Student: The target is the 50S ribosomal protein L7ae from a candidate division KSB1 bacterium: MLPENILPLLGLARRAGKIVIGHDAVRRVVREHGREILLIFAEDVAAAARRRVLYGATDVRQLTAATKQEWGNYWGRPEVGVFAVTDKNFAQGIFDKAGTAQDG

The starting minibinder is: SGEERELTEIVEFLIEMTEDVIRTGDEVGGLAAILSERLVRSTGDEALRRAYRRAARATSADERRRYAREALYHLERIRAERRRRAA

Modelled complex:
Amino acid sequence: MLPENILPLLGLARRAGKIVIGHDAVRRVVREHGREILLIFAEDVAAAARRRVLYGATDVRQLTAATKQEWGNYWGRPEVGVFAVTDKNFAQGIFDKAGTAQDG
Amino acid sequence: SGEERELTEIVEFLIEMTEDVIRTGDEVGGLAAILSERLVRSTGDEALRRAYRRAARATSADERRRYAREALYHLERIRAERRRRAA
Repeated sequence: MLPENILPLLGLARRAGKIVIGHDAVRRVVREHGREILLIFAEDVAAAARRRVLYGATDVRQLTAATKQEWGNYWGRPEVGVFAVTDKNFAQGIFDKAGTAQDG
Repeated sequence: SGEERELTEIVEFLIEMTEDVIRTGDEVGGLAAILSERLVRSTGDEALRRAYRRAARATSADERRRYAREALYHLERIRAERRRRAA
């Protein structure tokens, strides 16, 4: 299920050029900007693929939500297993908003 | 229409984030600062800009809440004006 409370913020981040989609592009950004980004993984991403994206990274903010197909539909691709929010302020704000919704 | 939808989303998020500042007394976050500048740039609303900047520079939770309440007043006014135009 897509995390409805953060979808408009993801849209704003996309229009600002602050979304990177796909495993290879995300892995590059993790290496370059690990502390300043937010990673969002699909629930059904393979554990090996998740490990490859996170290889060598520490302290990177992460969320897991929705399926690859659901994120694919949202971003206009067949499937999306991972994407990154690459702006520090968007990343923190989205991460906080997602935590608030889960706490209730 | 895309820009107007974006501004409507920005107003709603700013209201929520400002209400959080009022409730908690916590510092104004970086995203709130970015979105407030985006909204001010579009509307020219100097009263909102001043209230947010004062909240951001406040040194106590009580001072911060006061300016956050002022910012919320202006955000709600902007939302009402936009709803009237959309009707």

All structures and effects on binding here are computed, not measured.

The first round makes the substitution Glu16→Lys in the binder's first helix. What happens?

Tutor: Glu16 forms a salt bridge with the target's Lys97, and replacing it is predicted to diminish binding. The variant has no reliable placement on the target, probably because an attraction gives way to two positive charges. The starting design remains the baseline.

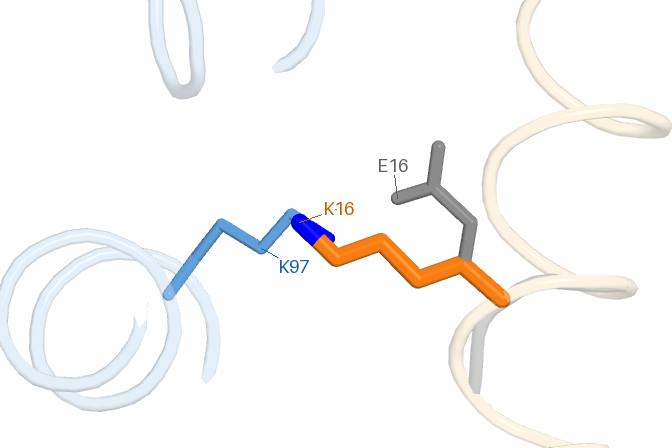
Glu16→Lys near the target's Lys97, with the variant laid onto the earlier design's pose, the old side chain gray, the new one orange and target residues blue. Each close-up shows one of several predicted models, with close polar atoms joined by dashes; some don't hold up in repeat predictions, and the text doesn't count them.

Student: What about Glu6→Asp in the same helix?

Tutor: Glu6 rests against the target's Leu12 and pairs with its Arg15. The substitution is predicted to boost binding and joins the baseline. Asp keeps both interactions and also lies against Arg15, while the binder's Leu31 picks up the target's Asn89. The shorter acid may let the proteins sit more snugly.

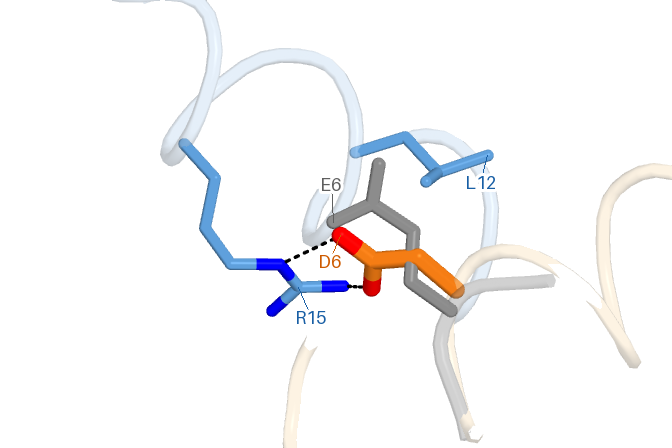
Glu6→Asp with the target's Leu12 and Arg15.

Student: And Phe13→Tyr, adding a hydroxyl to the ring?

Tutor: Phe13 lies against the target's Pro8 and Leu9. Tyr is predicted to boost binding greatly, so it is carried forward. It keeps Leu9 but loses Pro8, which doesn't explain the gain. Perhaps a polar tip suits a partly exposed site.

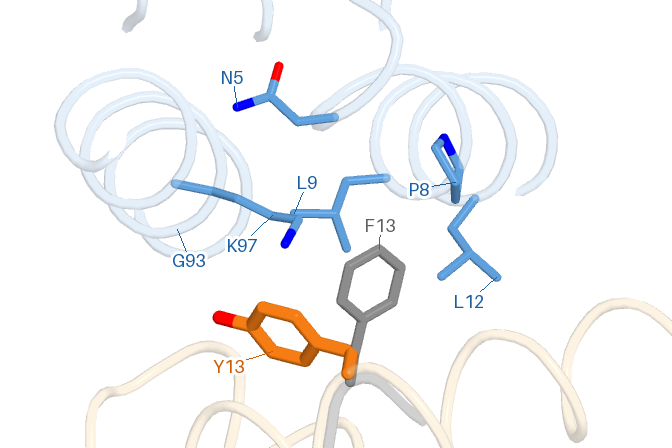
Phe13→Tyr amid target residues including Pro8, Leu9, Leu12 and Lys97.

Student: How does Leu35→Val fare, in the binder's second helix?

Tutor: Leu35 only grazes the target's Leu12, yet the substitution is predicted to diminish binding sharply, and no dependable pose emerges. Val is shorter and less suited to helices, so it may unsettle the binder's own structure. Leu stays.

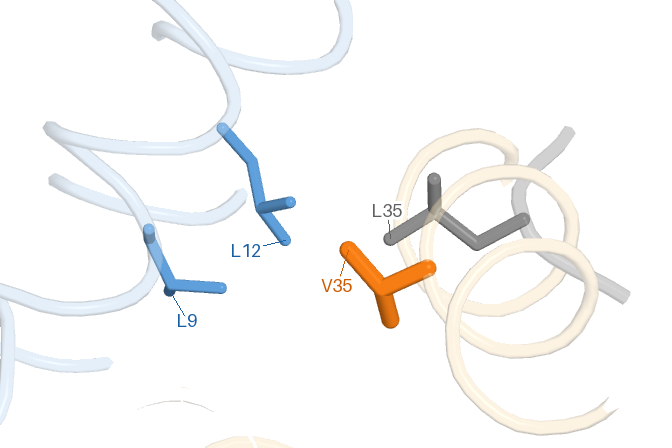
Leu35→Val near the target's Leu9 and Leu12.

Student: What does Leu31→Met do, also in the second helix?

Tutor: Leu31 nestles against the target's Leu9, Asn89, Phe90 and Gly93. Met is predicted to diminish binding severely and is dropped. It reaches the target's Ile94 but gives up Asn89. Gly93 has no side chain, which likely leaves a hollow that compact Leu fills better than long, flexible Met.

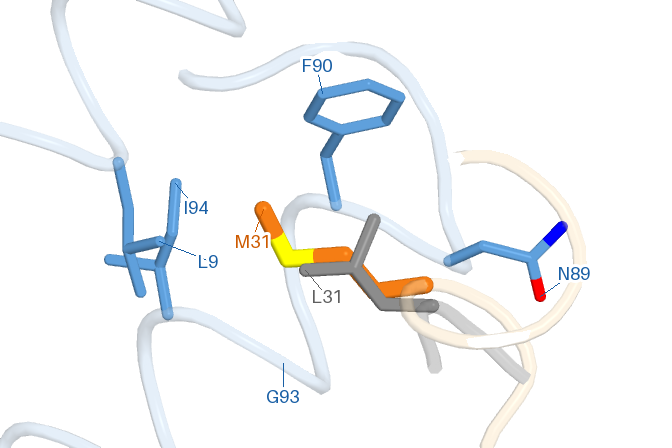
Leu31→Met with the target's Leu9, Asn89, Phe90, Gly93 and Ile94.

Student: Suppose it is Leu31→Ile, an isomer?

Tutor: In place of Leu on that same patch, Ile is predicted to diminish binding heavily, so the baseline stands. Where the variant would sit is uncertain. Ile branches right beside the backbone, which probably puts its bulk where the site has little room.

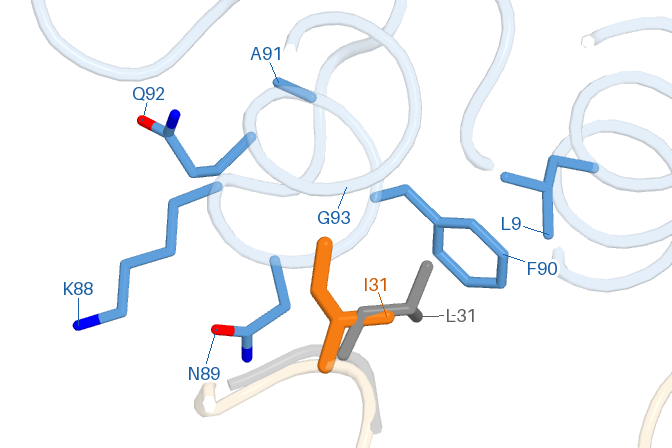
Leu31→Ile laid onto the earlier design's pose, near the target's Leu9, Asn89, Phe90 and Gly93.

Student: Back in the first helix, what comes of Arg5→Gln?

Tutor: The binder's Arg5 sits close to a like charge, the target's Arg15. Predicted binding is essentially unchanged, and Arg stays. Gln makes no lasting contact with the target, and the repulsion it removes was presumably weak.

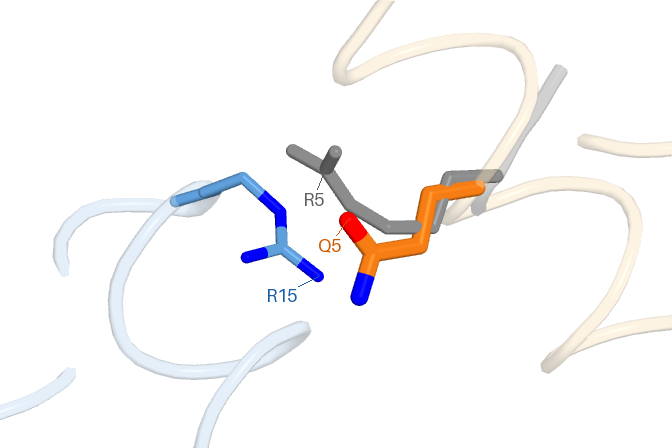
Arg5→Gln near the target's Arg15.

Student: What if the binder takes Glu9→Ala?

Tutor: In the baseline, Glu9 touches the target's Leu12 and forms a salt bridge with its Arg15. Ala is predicted to leave binding about level and is not adopted. It retains Leu12, and the binder's Tyr13 gains contact with the target's Lys97. The lost bridge seems dispensable, perhaps because the binder's Asp6 already pairs with Arg15.

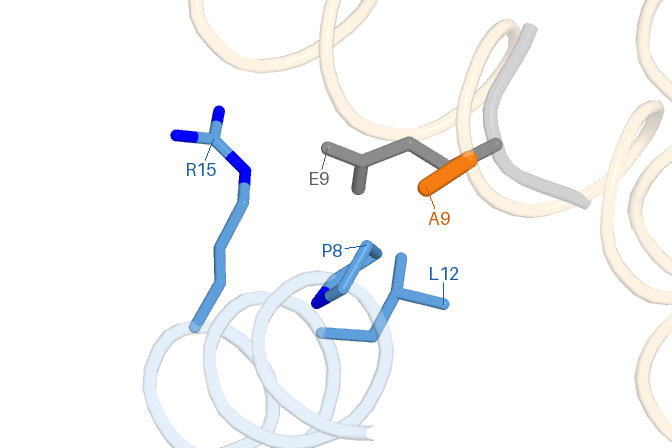
Glu9→Ala with the target's Pro8, Leu12 and Arg15.

Student: And reversing the charge, with Glu9→Arg?

Tutor: This gives up the same Glu beside the target's Leu12 and Arg15, and is predicted to diminish binding drastically. Arg touches the target's Pro8 and Leu12 but brings a positive charge close to Arg15. Repulsion is a likely cause, and length may contribute. The baseline keeps Glu.

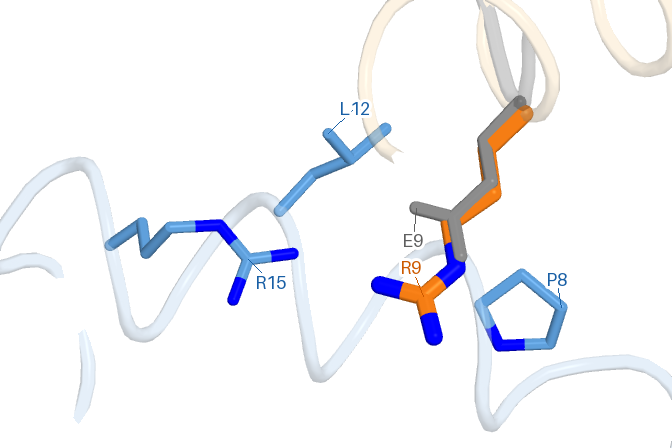
Glu9→Arg with the target's Pro8, Leu12 and Arg15.

Student: How about Ile34→Leu in the second helix?

Tutor: Ile34 leans on the target's Asn89. The prediction shows no real change in binding, so Ile remains. Leu just brushes the target's Asn89 and Phe90, suggesting a peripheral position where exact shape matters little.

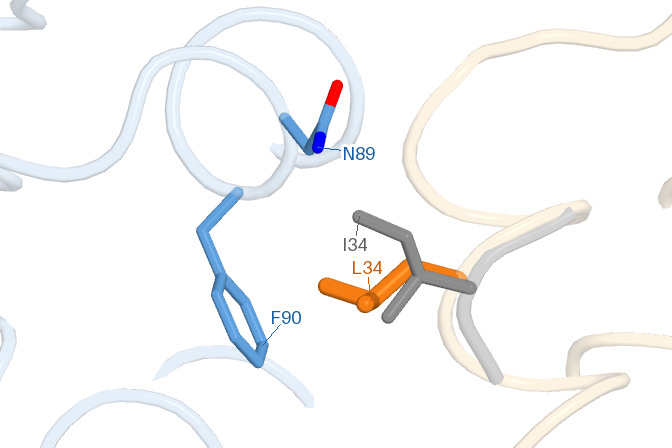
Ile34→Leu with the target's Asn89 and Phe90.

Student: What does Glu16→Lys do on the present baseline?

Tutor: Glu16 still pairs with the target's Lys97, and here the substitution is predicted to diminish binding steeply. Lys finds no stable partner on the target. The gains at binder positions 6 and 13 apparently cannot cover for the missing salt bridge, and Glu is retained.

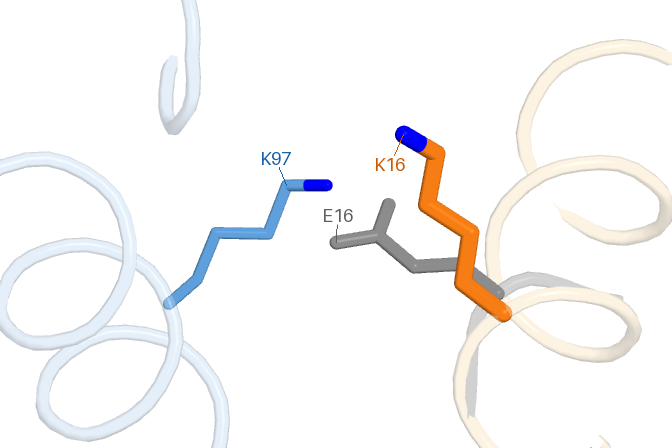
Glu16→Lys near the target's Lys97.

Student: Where does Glu9→Val lead?

Tutor: It again removes the Glu that contacts the target's Leu12 and Arg15. Val is predicted to boost binding and enters the baseline. It sits against the target's Pro8 and Leu12, both nonpolar. A compact hydrophobic group probably covers them better than Ala does, and is worth more here than the salt bridge.

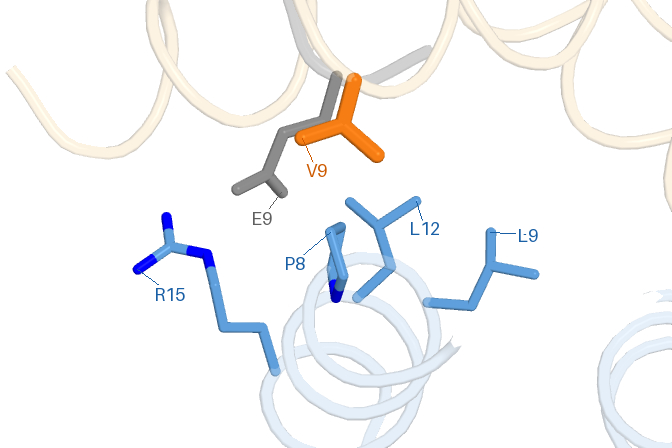
Glu9→Val with the target's Pro8, Leu9, Leu12 and Arg15.

Student: With that Val in place, how does Leu31→Met turn out?

Tutor: Leu31 still covers the target's Leu9, Asn89, Phe90 and Gly93. Once more, Met is predicted to diminish binding greatly and is set aside. It again trades Asn89 for Ile94, so the apparent mismatch persists in this background.

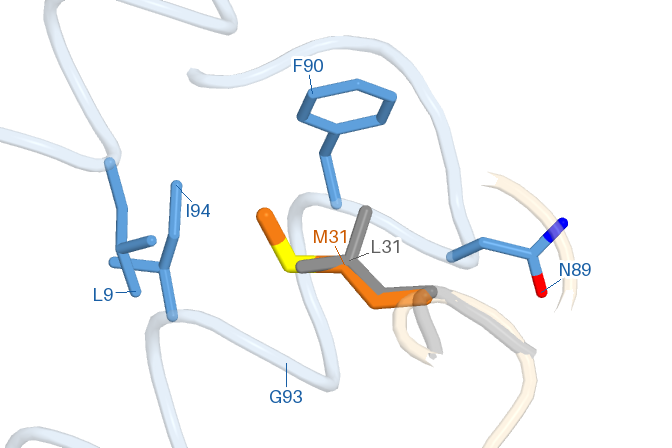
Leu31→Met beside the target's Leu9, Asn89, Phe90, Gly93 and Ile94.

Student: What about Asp6→Glu, restoring the original residue?

Tutor: Asp6 lies against the target's Leu12 and Arg15, with a salt bridge to the latter. Reverting is predicted to diminish binding, so Asp stays. Glu makes the same contacts, leaving the difference unexplained by them. Its extra flexible bond may make it costlier to hold still.

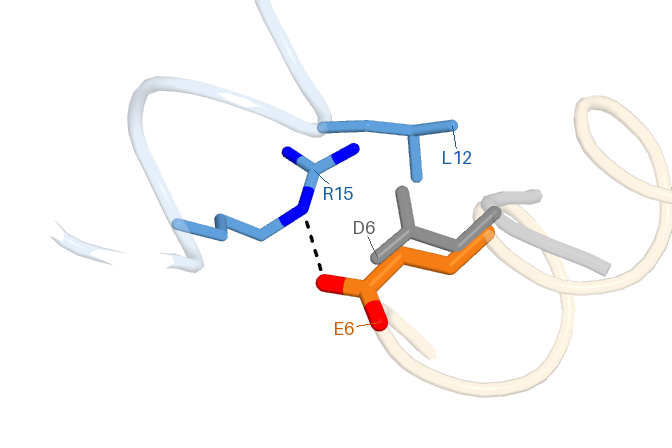
Asp6→Glu with the target's Leu12 and Arg15.

Student: And a smaller side chain, Leu31→Val?

Tutor: Taking Leu from the target's patch around Phe90 and Gly93 in favor of Val is predicted to diminish binding sharply. No trustworthy pose is found. Val branches early, like Ile, and is probably too short to fill the site. The baseline holds.

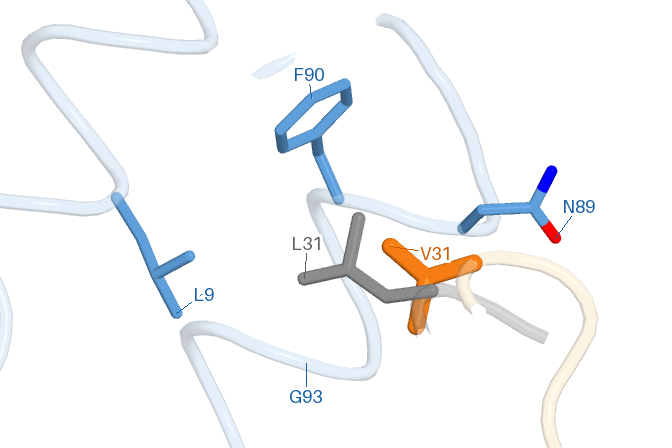
Leu31→Val near the target's Leu9, Asn89, Phe90 and Gly93.

Student: What about a larger one, Leu31→Phe?

Tutor: Leu's partners are still the target's Leu9, Asn89, Phe90 and Gly93. The ring is predicted to diminish binding severely and is not kept. It touches the same residues, while the binder's Arg5 comes near the target's Arg15. The extra bulk may shift the binder, so having the same partners need not mean the same fit.

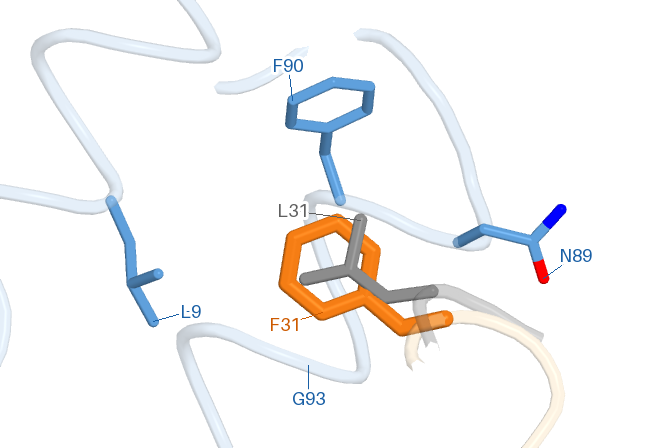
Leu31→Phe with the target's Leu9, Asn89, Phe90 and Gly93.

Student: How does the binder respond to Val9→Met?

Tutor: Val9 rests on the target's Pro8 and Leu12. Met is predicted to diminish binding by a wide margin, so Val remains. Met keeps both and adds the target's Leu9, so added contact doesn't account for the result. Long side chains may fit poorly here, with the original Glu perhaps compensating through its salt bridge.

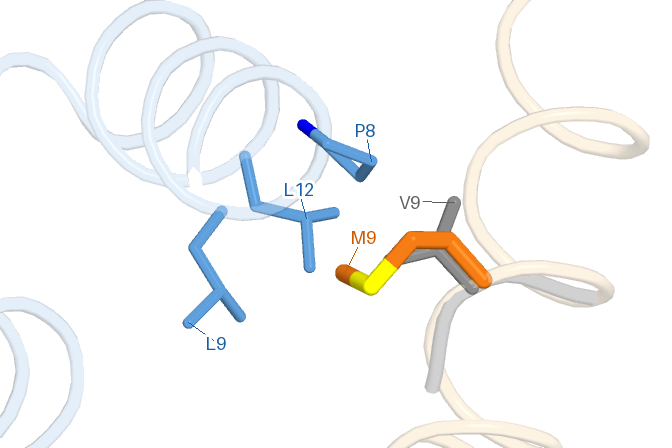
Val9→Met with the target's Pro8, Leu9 and Leu12.

Student: What happens with a polar residue, Leu31→Thr?

Tutor: Thr replaces Leu's contacts with the target's Leu9, Asn89, Phe90 and Gly93, and is predicted to diminish binding heavily. It touches Gly93 and hydrogen-bonds to the backbone of Asn89 and Gly93, but loses Leu9 and Phe90. Those bonds likely cannot repay the lost hydrophobic burial, and Leu stays.

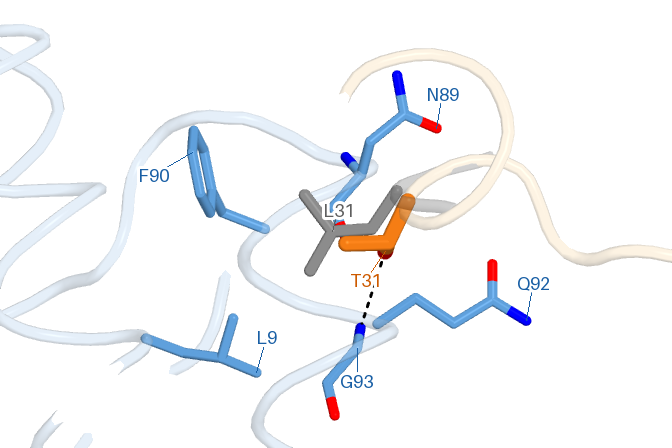
Leu31→Thr with the target's Leu9, Asn89, Phe90, Gln92 and Gly93.

Student: And Glu16→Arg?

Tutor: Breaking Glu16's salt bridge to the target's Lys97 this way is predicted to diminish binding drastically, and Glu is kept. Arg puts a positive charge near Lys97, and the binder's Leu31 loses the target's Leu9. Repulsion may be disturbing the neighboring hydrophobic contacts.

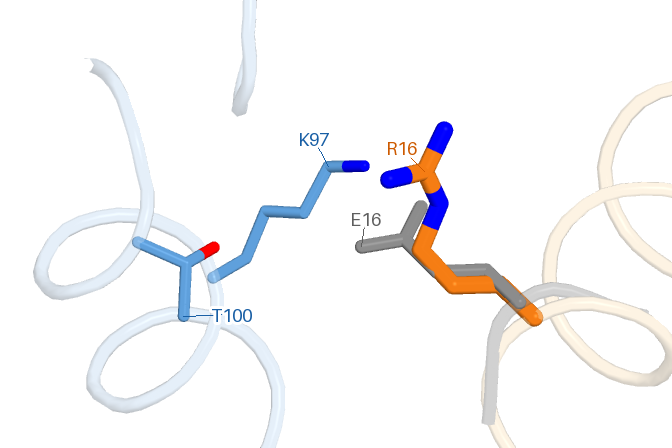
Glu16→Arg with the target's Lys97 and Thr100.

Student: Which design comes out best overall?

Tutor: The one carrying Glu6→Asp, Glu9→Val and Phe13→Tyr. Together they are predicted to boost binding greatly over the start, and the modelled interface is a confident one. Its sequence is: SGEERDLTVIVEYLIEMTEDVIRTGDEVGGLAAILSERLVRSTGDEALRRAYRRAARATSADERRRYAREALYHLERIRAERRRRAA

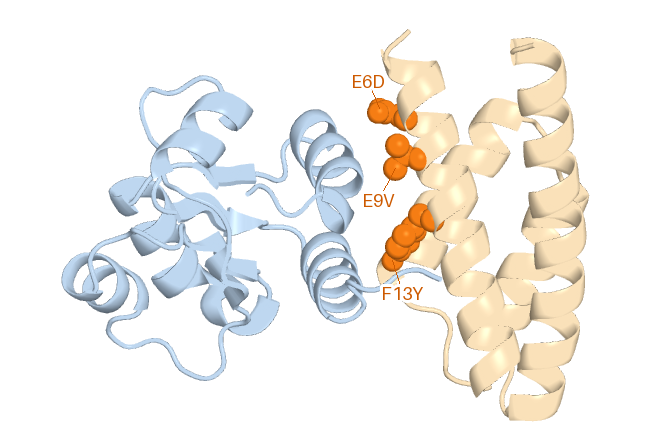
The whole final complex, with the target pale blue, the binder pale orange and the side chains that differ from the start as orange spheres.

Student: So what does this target want from a binder?

Tutor: The predictions favor well-fitted hydrophobic side chains flanked by acids. Binder position 31 needs Leu against the target's Leu9, Asn89, Phe90 and Gly93, and Met, Ile, Val, Phe and Thr all fare far worse. Position 9 prefers compact Val over the target's Pro8 and Leu12, and position 13 prefers Tyr to Phe beside the target's Leu9. The binder's Ile10 also touches the target's Leu12, though no round tests it.

For the acids, the predictions favor Asp at binder position 6, facing the target's Arg15, and Glu at 16, facing its Lys97. Binder positions 5 and 34 tolerate the substitutions tried. The things to avoid are positive charges at 9 or 16, Met at 9, any of those replacements for Leu31, and shortening Leu35 to Val, however slight its contact with the target looks.